The target was a phage protein with this sequence: MQLTIKNKDLNTLYRVLDKIKITNMRANRGRAKLLAKVVDKINEYAKDETDLIDMYAAKDKDDKFVIDEHKNIKLADPAKLDELNDLLNELADEEIVIKGGEYSKRFIDFLNFLEECEDEFTSSEIILIDNILEQFEESKKGE

The starting nanobody, numbered sequentially like the target: QVQLQESGGGLVQPGGSLRLSCAASGTRLRLSAVGWYRQAPGKERELVASIYVDGDTEYAESVEGRFTISRDNVKNTLYLQMNSLKPEDTAMYYCRDDWSNSWGQGTQVTVSS

Here is the predicted structure of the unmutated complex.
């Protein structure tokens, strides 16, 4: 079992997983393993963002980001702002894969619970949940 | 592409507490100056609290010591903890991200007995 998620959706996925009310321990153990993997991917994404910004940011004598008069990260060349934003958008749209591996049974236990979940979600959360459940349904057909 | 979604508003008695949340997508709150603003009926929108890239915070005089701004980088979410609420805190509260020049839709806070 695996899930394909865009970098920009990882924080929303974390919020969904964190707020769902689960009393079933089999599903809760599946959620816990999925949360751990989502956190790992969030940290990788944050590092990649920082590496991109580091390529464009002005640095002080201690190699730290310079902060401008508006309390934002100052670019070494302000004319390259659009270039940086294009790269950040590309990174945000990149797809990553979360693999169950040895935890695939626990992921399935959680996803089965999610299909019956009655919690309230925002529109963006529902769109993400629907995408995840569509992938789960496709994985059942390919077995 | 940038979306800021406020929540946590509501009706509360004077002296009560609320925590507002602003969930972000399409932007990284940890890499921007971000803040809470409020607008009462018939008044101009005013800054309530800001948190900056370096972690420094700034508060309006009227809320100093009662409100606390914070940010959760894993959730990409900005918070405003509001304690000791007063009727004059009644307003629509907005989240703003400076990097993207984006605003949320607002969440209503009403302090009344």

All structures and binding effects here were computed by a model rather than measured.

We began with two mutations in the binder, S to Y at position 32 in CDR1 and D to N at 98 in CDR3. Both old residues grazed the target's N72, and D98 also brushed its H70. With this pair, the predicted complex seemed more loosely bound. The model found no dependable pose to explain why, and the starting design remained the current lead.

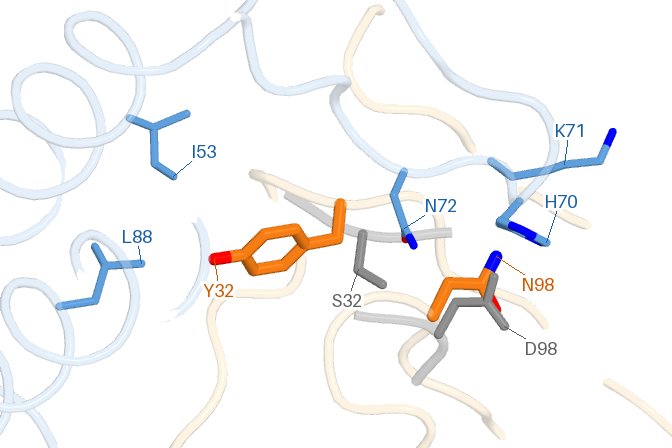
D to N at 98 and S to Y at 32 near target H70, K71 and N72, with old side chains gray, new ones orange and target residues blue. In every panel, a dashed line is a polar contact in that particular model; the description keeps to bonds found in a majority of the models.

Round two tried R to Y at position 28 in CDR1 and Y to W at 52 in CDR2. R28 had hydrogen-bonded to target N11, lain against Y45 and formed a salt bridge with E49, while Y52 rested on target K71. Predicted binding went down sharply. The pose was uncertain, but tyrosine lacks arginine's charge, which may have mattered beside E49.

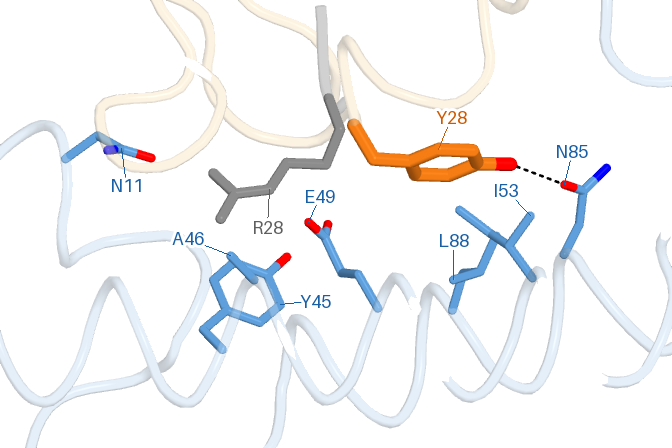
R to Y at 28, with target N11, Y45 and E49.

Next came R to I at position 28, again replacing the partner of target E49, and D to V at 56, a CDR2 residue without lasting contact. This was likely a large setback. No reliable pose emerged, though losing arginine's polar contacts was again a plausible cause.

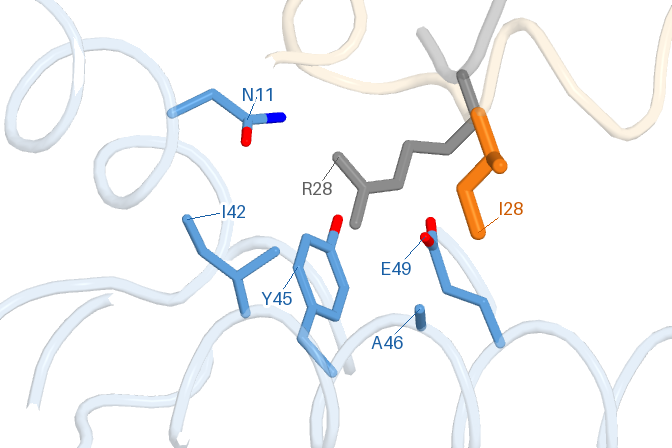
R to I at 28, with target N11, Y45 and E49.

Round four combined S to Y at position 32, A to L at 33, Y to F at 52 and V to R at 53. On the target, S32 had skimmed N72, A33 had touched K71 and bonded to N72 through its backbone, Y52 had met K71, and V53 had nestled against I67 and I73. The set underperformed the current lead in the prediction. Its placement was unclear, but arginine may have suited those nonpolar isoleucines poorly.

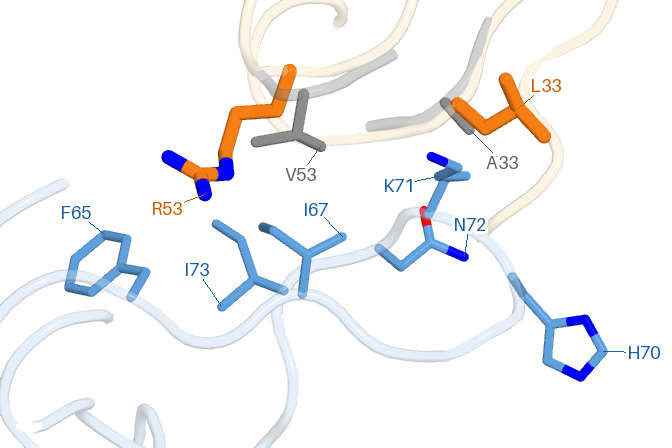
V to R at 53 and A to L at 33, overlaid on the earlier pose with target I67, K71, N72 and I73.

Then we tried R to G at position 30, V to T at 34, D to H at 98 and W to S at 99. R30 had bonded to target A46, E49 and T50, V34 had no regular partner, and D98 grazed the target's loop. W99 had covered target L81 and L84 and hydrogen-bonded to N85. Per the model, these mutations probably lowered affinity greatly. No pose was trustworthy, but stripping away two large contacting side chains could have been costly.

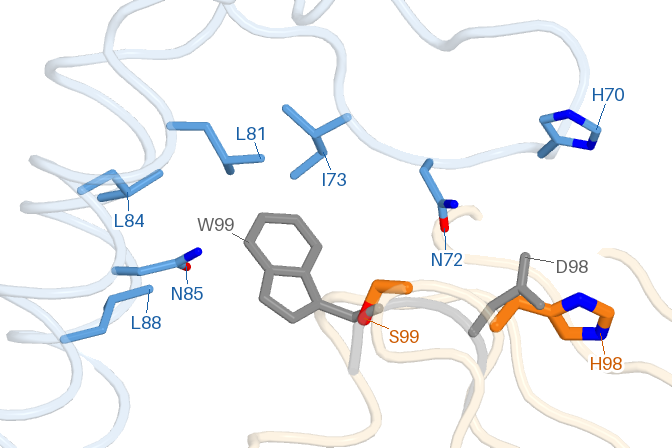
W to S at 99 and D to H at 98, with target H70, N72, L81 and L84.

Round six took S to Y at position 32, S to H at 100 and N to S at 101. S32 had just reached target N72, and the two CDR3 residues had no consistent contact. The modelled complex seemed far more loosely bound. It had no settled pose, and the old contacts offered no explanation.

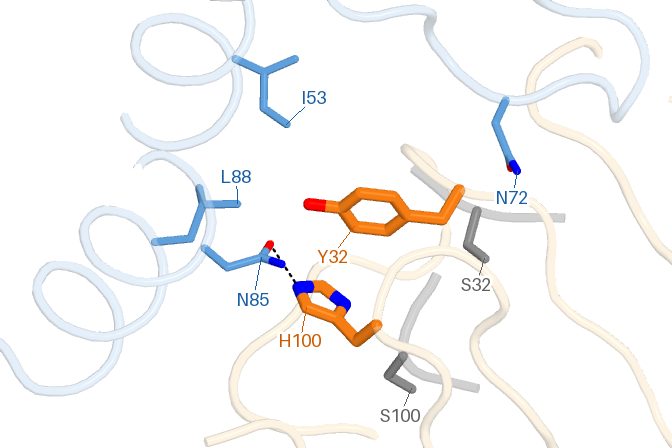
S to Y at 32 and S to H at 100, with target I53, N72 and L88.

Round seven brought R to F at position 28, L to V at 31, A to L at 33 and W to T at 99. On the target, these residues had engaged the area around E49, I53, the K71 loop and the L81–L84 patch, respectively. Predicted binding dropped steeply. With so much disturbed and no credible pose, no single mutation could be blamed.

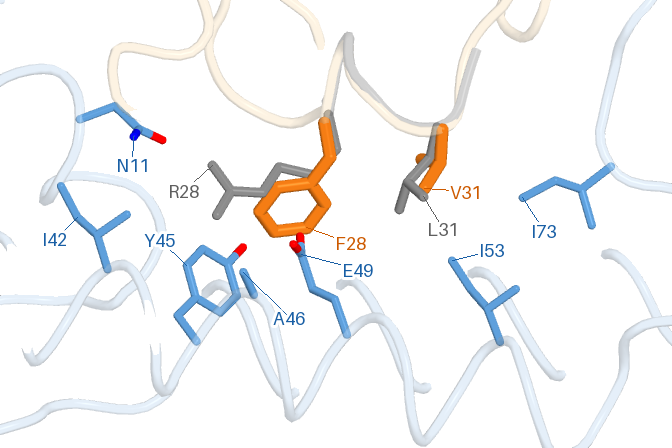
R to F at 28 and L to V at 31, overlaid on the earlier pose with target Y45, E49 and I53.

Next were R to Y at position 28, S to D at 32, D to F at 56 and D to E at 98. Of the old residues, only R28 had substantial contacts, with target N11, Y45 and E49. This was likely a major setback. The pose was unresolved, but removing a positive charge and adding a negative one in CDR1 may have been unwelcome near target E49.

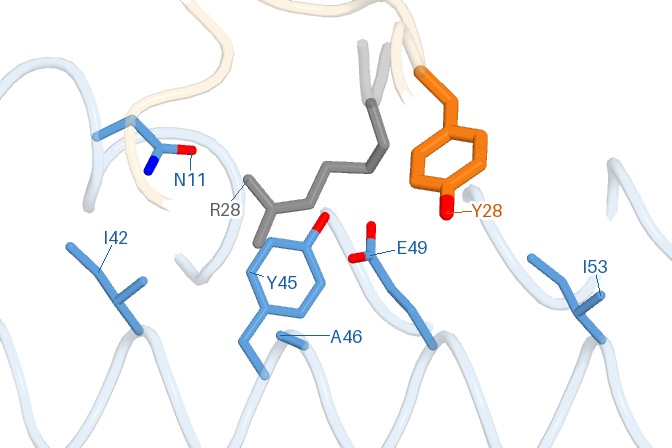
R to Y at 28, overlaid on the earlier pose with target N11, Y45 and E49.

Round nine paired D to G at position 54 in CDR2 with D to N at 98. The binder's D54 had no steady partner, and D98 brushed target H70 and N72. The pair outperformed the current lead in the prediction and replaced it. N98 hydrogen-bonded to target N72 and the backbone of H70, and binder W99 also reached N72, though A33 lost its bond there. Unlike aspartate, asparagine can donate hydrogen bonds, which probably suited this loop. G54 touched nothing steadily, but removing its charge may also have helped.

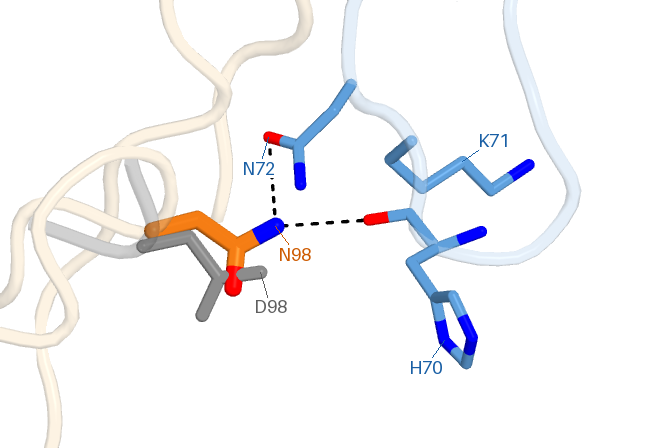
D to N at 98, with target H70, K71 and N72.

On that design we tried R to L at position 28, R to G at 30, Y to E at 52 and W to Y at 99. Both arginines had paired with target E49, Y52 lay on K71, and W99 contacted N72, L81, L84 and N85. Per the model, this probably lowered affinity substantially. No convincing pose remained, perhaps because both salt bridges went as the tryptophan was replaced.

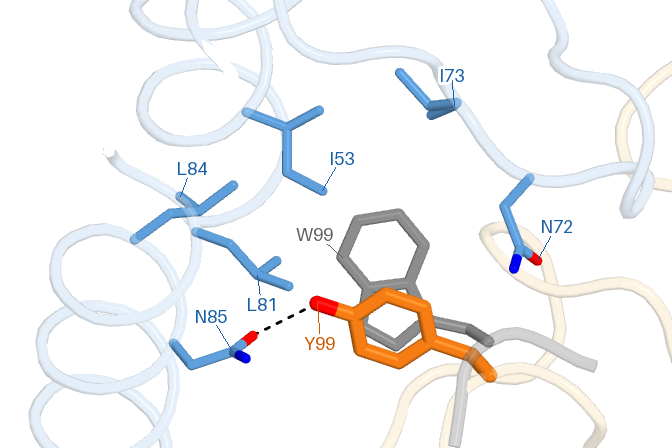
W to Y at 99, with target N72, L81, L84 and N85.

Round eleven combined R to G at position 30, S to Y at 32 and S to H at 100. R30 had held target A46, E49 and T50, while neither serine had a lasting contact. The predicted complex seemed more tightly bound, and this became the current lead. The binder shifted, and Y32 hydrogen-bonded to target E49 while lying against I53 and L88. Binder Y52 moved onto target I67 and I73, but G30 and H100 had no steady partners. Tyrosine's ring and hydroxyl suit such a mixed surface, yet it had appeared in three losing sets. Perhaps it needed the room that glycine left, or the mutations from round nine.

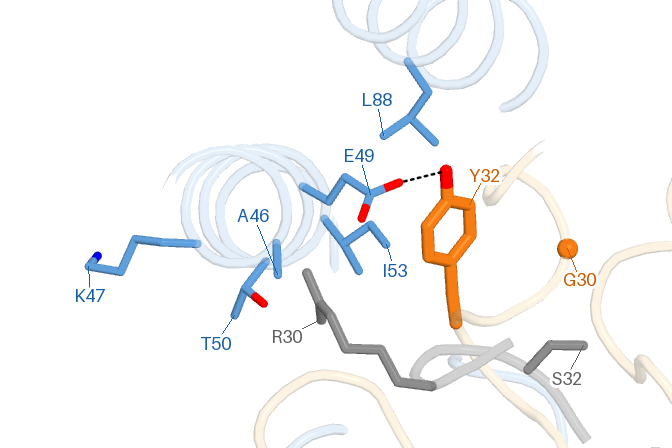
S to Y at 32 and R to G at 30, with target E49, T50, I53 and L88.

Then came A to V at position 33 and R to W at 96 in CDR3. A33 had skimmed target K71, N72 and I73, and R96 had hydrogen-bonded to the backbone of H70. Predicted binding went down a long way. V33 leaned on target K71, but W96 found no stable contact, and the binder moved, taking Y32 off target L88. Losing arginine's bond may have loosened its hold on the loop.

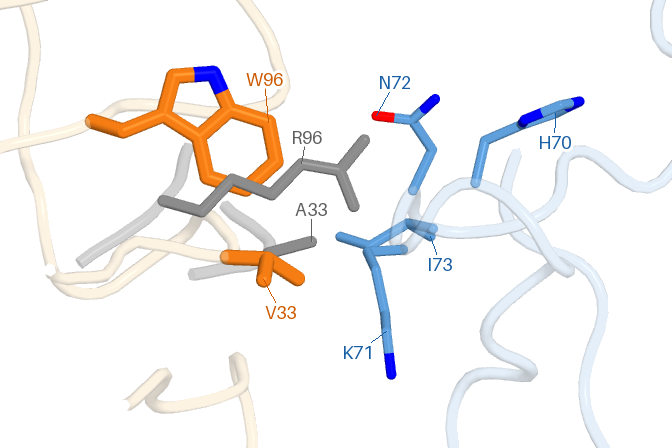
A to V at 33 and R to W at 96, with target H70, K71, N72 and I73.

Round thirteen brought L to H at position 29, Y to E at 52, G to R at 54 and E to D at 58. L29 had no regular partner, Y52 lay on target I67 and I73, G54 grazed T50, and E58 formed a salt bridge with K71. This was likely an improvement, and it became the current lead. Binder R54 formed salt bridges with the target's D54 and D63, bonded to the D63 backbone and rested on F65. E52 lay against target F65 and I73, D58 kept the K71 bridge, and H29 brushed Y45 and E49. A positive charge in that acidic patch was the likeliest gain, though it was not tested alone. Binder R28 lost its bridge to target E49, so that bridge was evidently dispensable here.

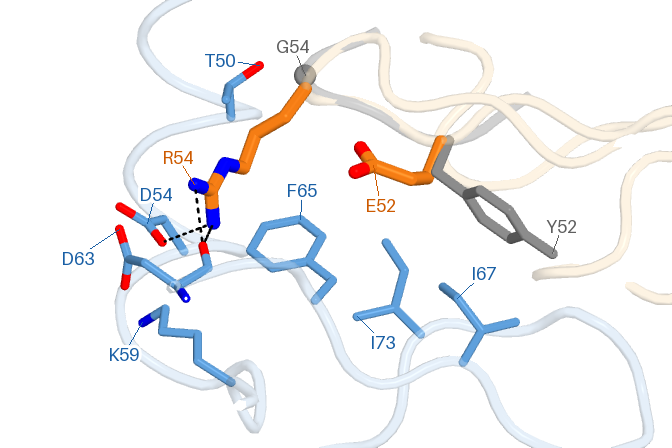
G to R at 54 and Y to E at 52, with target D54, D63, F65 and I73.

Next we tried R to Q at position 28, E to W at 52, D to Q at 56 and W to H at 99. On the target, R28 had sat by the like-charged K8 and bonded to Y45, E52 met F65 and I73, D56 grazed K64, and W99 engaged N72, I73, L84 and N85. The set underperformed the current lead in the prediction. W52 and Q56 gained hydrogen bonds to the target's backbone, but Q28 hardly touched the target and H99 lost steady contact. The binder shifted, pulling Y32 off target E49 and I53, and these losses probably outweighed the gains.

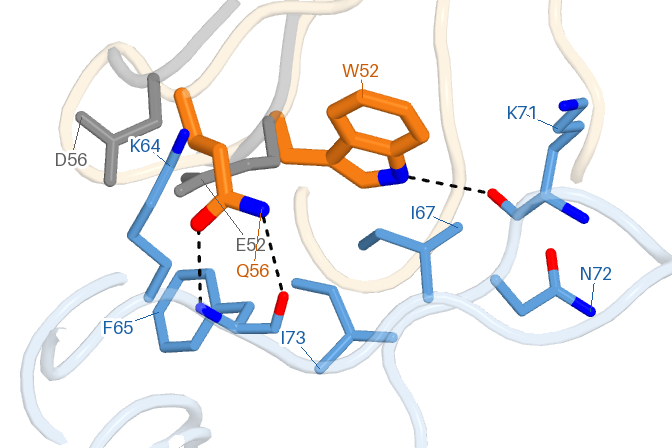
E to W at 52 and D to Q at 56, with target K64, F65, I67 and K71.

Round fifteen combined G to F at position 30, Y to W at 32, R to K at 54 and N to R at 98. G30 and Y32 had bonded to target E49, with Y32 also on I53 and L88. R54 bridged the two target aspartates, and N98 bonded to K71 and N72. Per the model, this probably lowered affinity severely. F30 added contacts along the target's helix, but W32 missed L88, K54 lost D63 and R98 lost N72. Binder D58 also let go of target K71. The bulkier residues may have pried the binder from that loop.

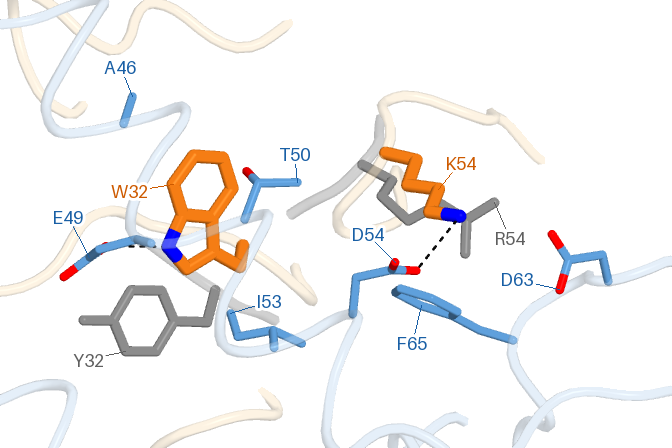
R to K at 54 and Y to W at 32, with target E49, I53, D54 and D63.

Then came G to S at position 26, R to K at 54 and D to E at 58. G26 in CDR1 had no lasting contact, R54 paired with target D54 and D63, and D58 with K71. The predicted complex seemed about as tightly bound, so the current lead stayed. S26 remained free, and E58 kept the bridge to target K71. K54 lost the salt bridge to target D63 but retained its backbone bond, the bridge to D54 and the contact with F65. Conserving charge apparently sufficed, so lysine alone probably did not explain the previous round.

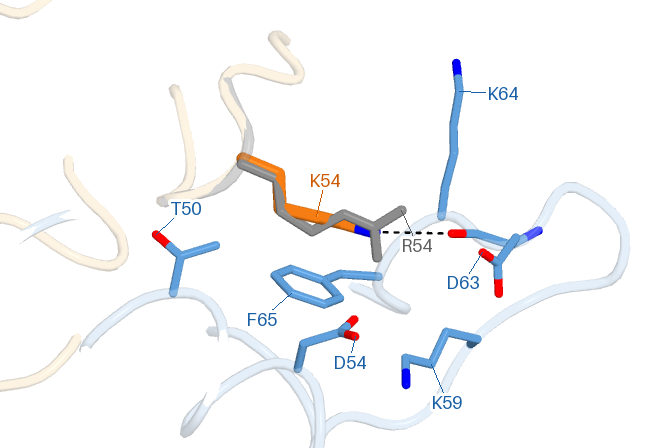
R to K at 54, with target D54, D63 and F65.

Round seventeen tried R to D at position 28, E to K at 52 and N to K at 98. R28 had been by target K8 and Y45, E52 on F65 and I73, and N98 bonded to K71 and N72. Predicted binding fell heavily. The pose was uncertain, but the new lysines may have been repelled by target K71, outweighing any relief near K8.

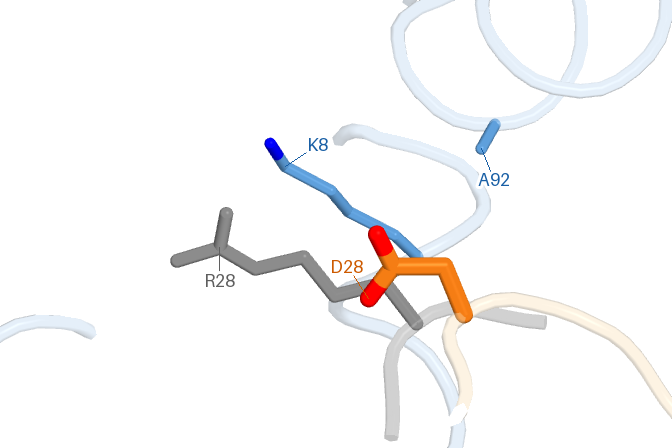
R to D at 28, with target K8 and A92.

We also tried N to E at position 98 and W to M at 99. N98 had bonded to target K71 and N72, while W99 lay on I73 and L84 and bonded to N72 and N85. This was likely a large setback. No reliable pose emerged, but neither new side chain could donate a hydrogen bond, and methionine lacked tryptophan's broad ring.

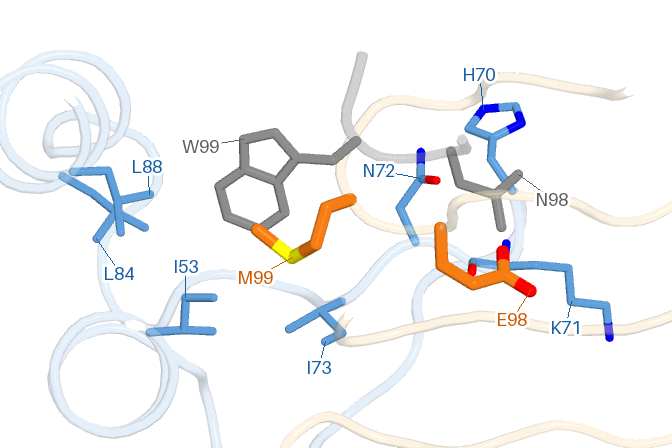
W to M at 99 and N to E at 98, with target K71, N72, I73 and L84.

The best design was therefore the one from round thirteen, predicted to bind far better than the start, with a confidently modelled interface. It carried H29, G30, Y32, E52, R54, D58, N98 and H100.

Its sequence was: QVQLQESGGGLVQPGGSLRLSCAASGTRHGLYAVGWYRQAPGKERELVASIEVRGDTDYAESVEGRFTISRDNVKNTLYLQMNSLKPEDTAMYYCRDNWHNSWGQGTQVTVSS

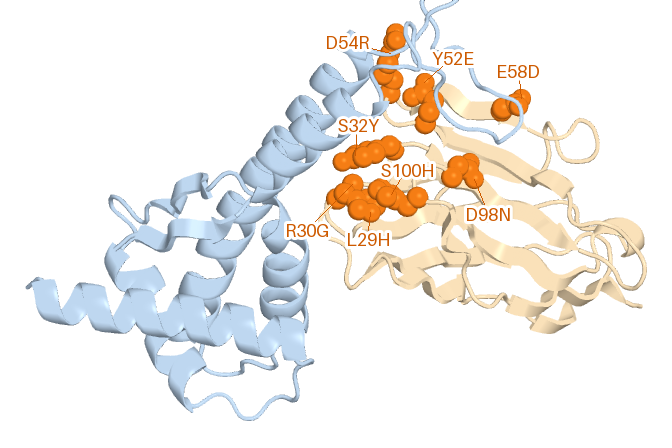
The whole final complex, with the target pale blue, the binder pale orange and side chains that differ from the start as orange spheres.

So what did this target want? In CDR1, the predictions favored tyrosine at 32, reaching target E49, I53 and L88, alongside glycine at 30. In CDR2, they favored arginine or lysine at 54, facing target D54 and D63, an acid at 58 for K71, and valine at 53 against I53 and F65. In CDR3, they favored R96 and N98 hydrogen-bonding to the target's H70–N72 loop, and W99 against I73, L84 and N85. The binder's framework contributed too, with V74 on target Y14, V39 and I42.

The predictions disfavored sets that replaced W99, put a charged residue in place of N98, or added bulk at 33. Every set replacing R28 also lost, although its final contacts did not explain why. Because mutations always came in groups, these preferences remained inferences, and they depended on context: both G30 and Y32 appeared in losing designs before the model favored them together.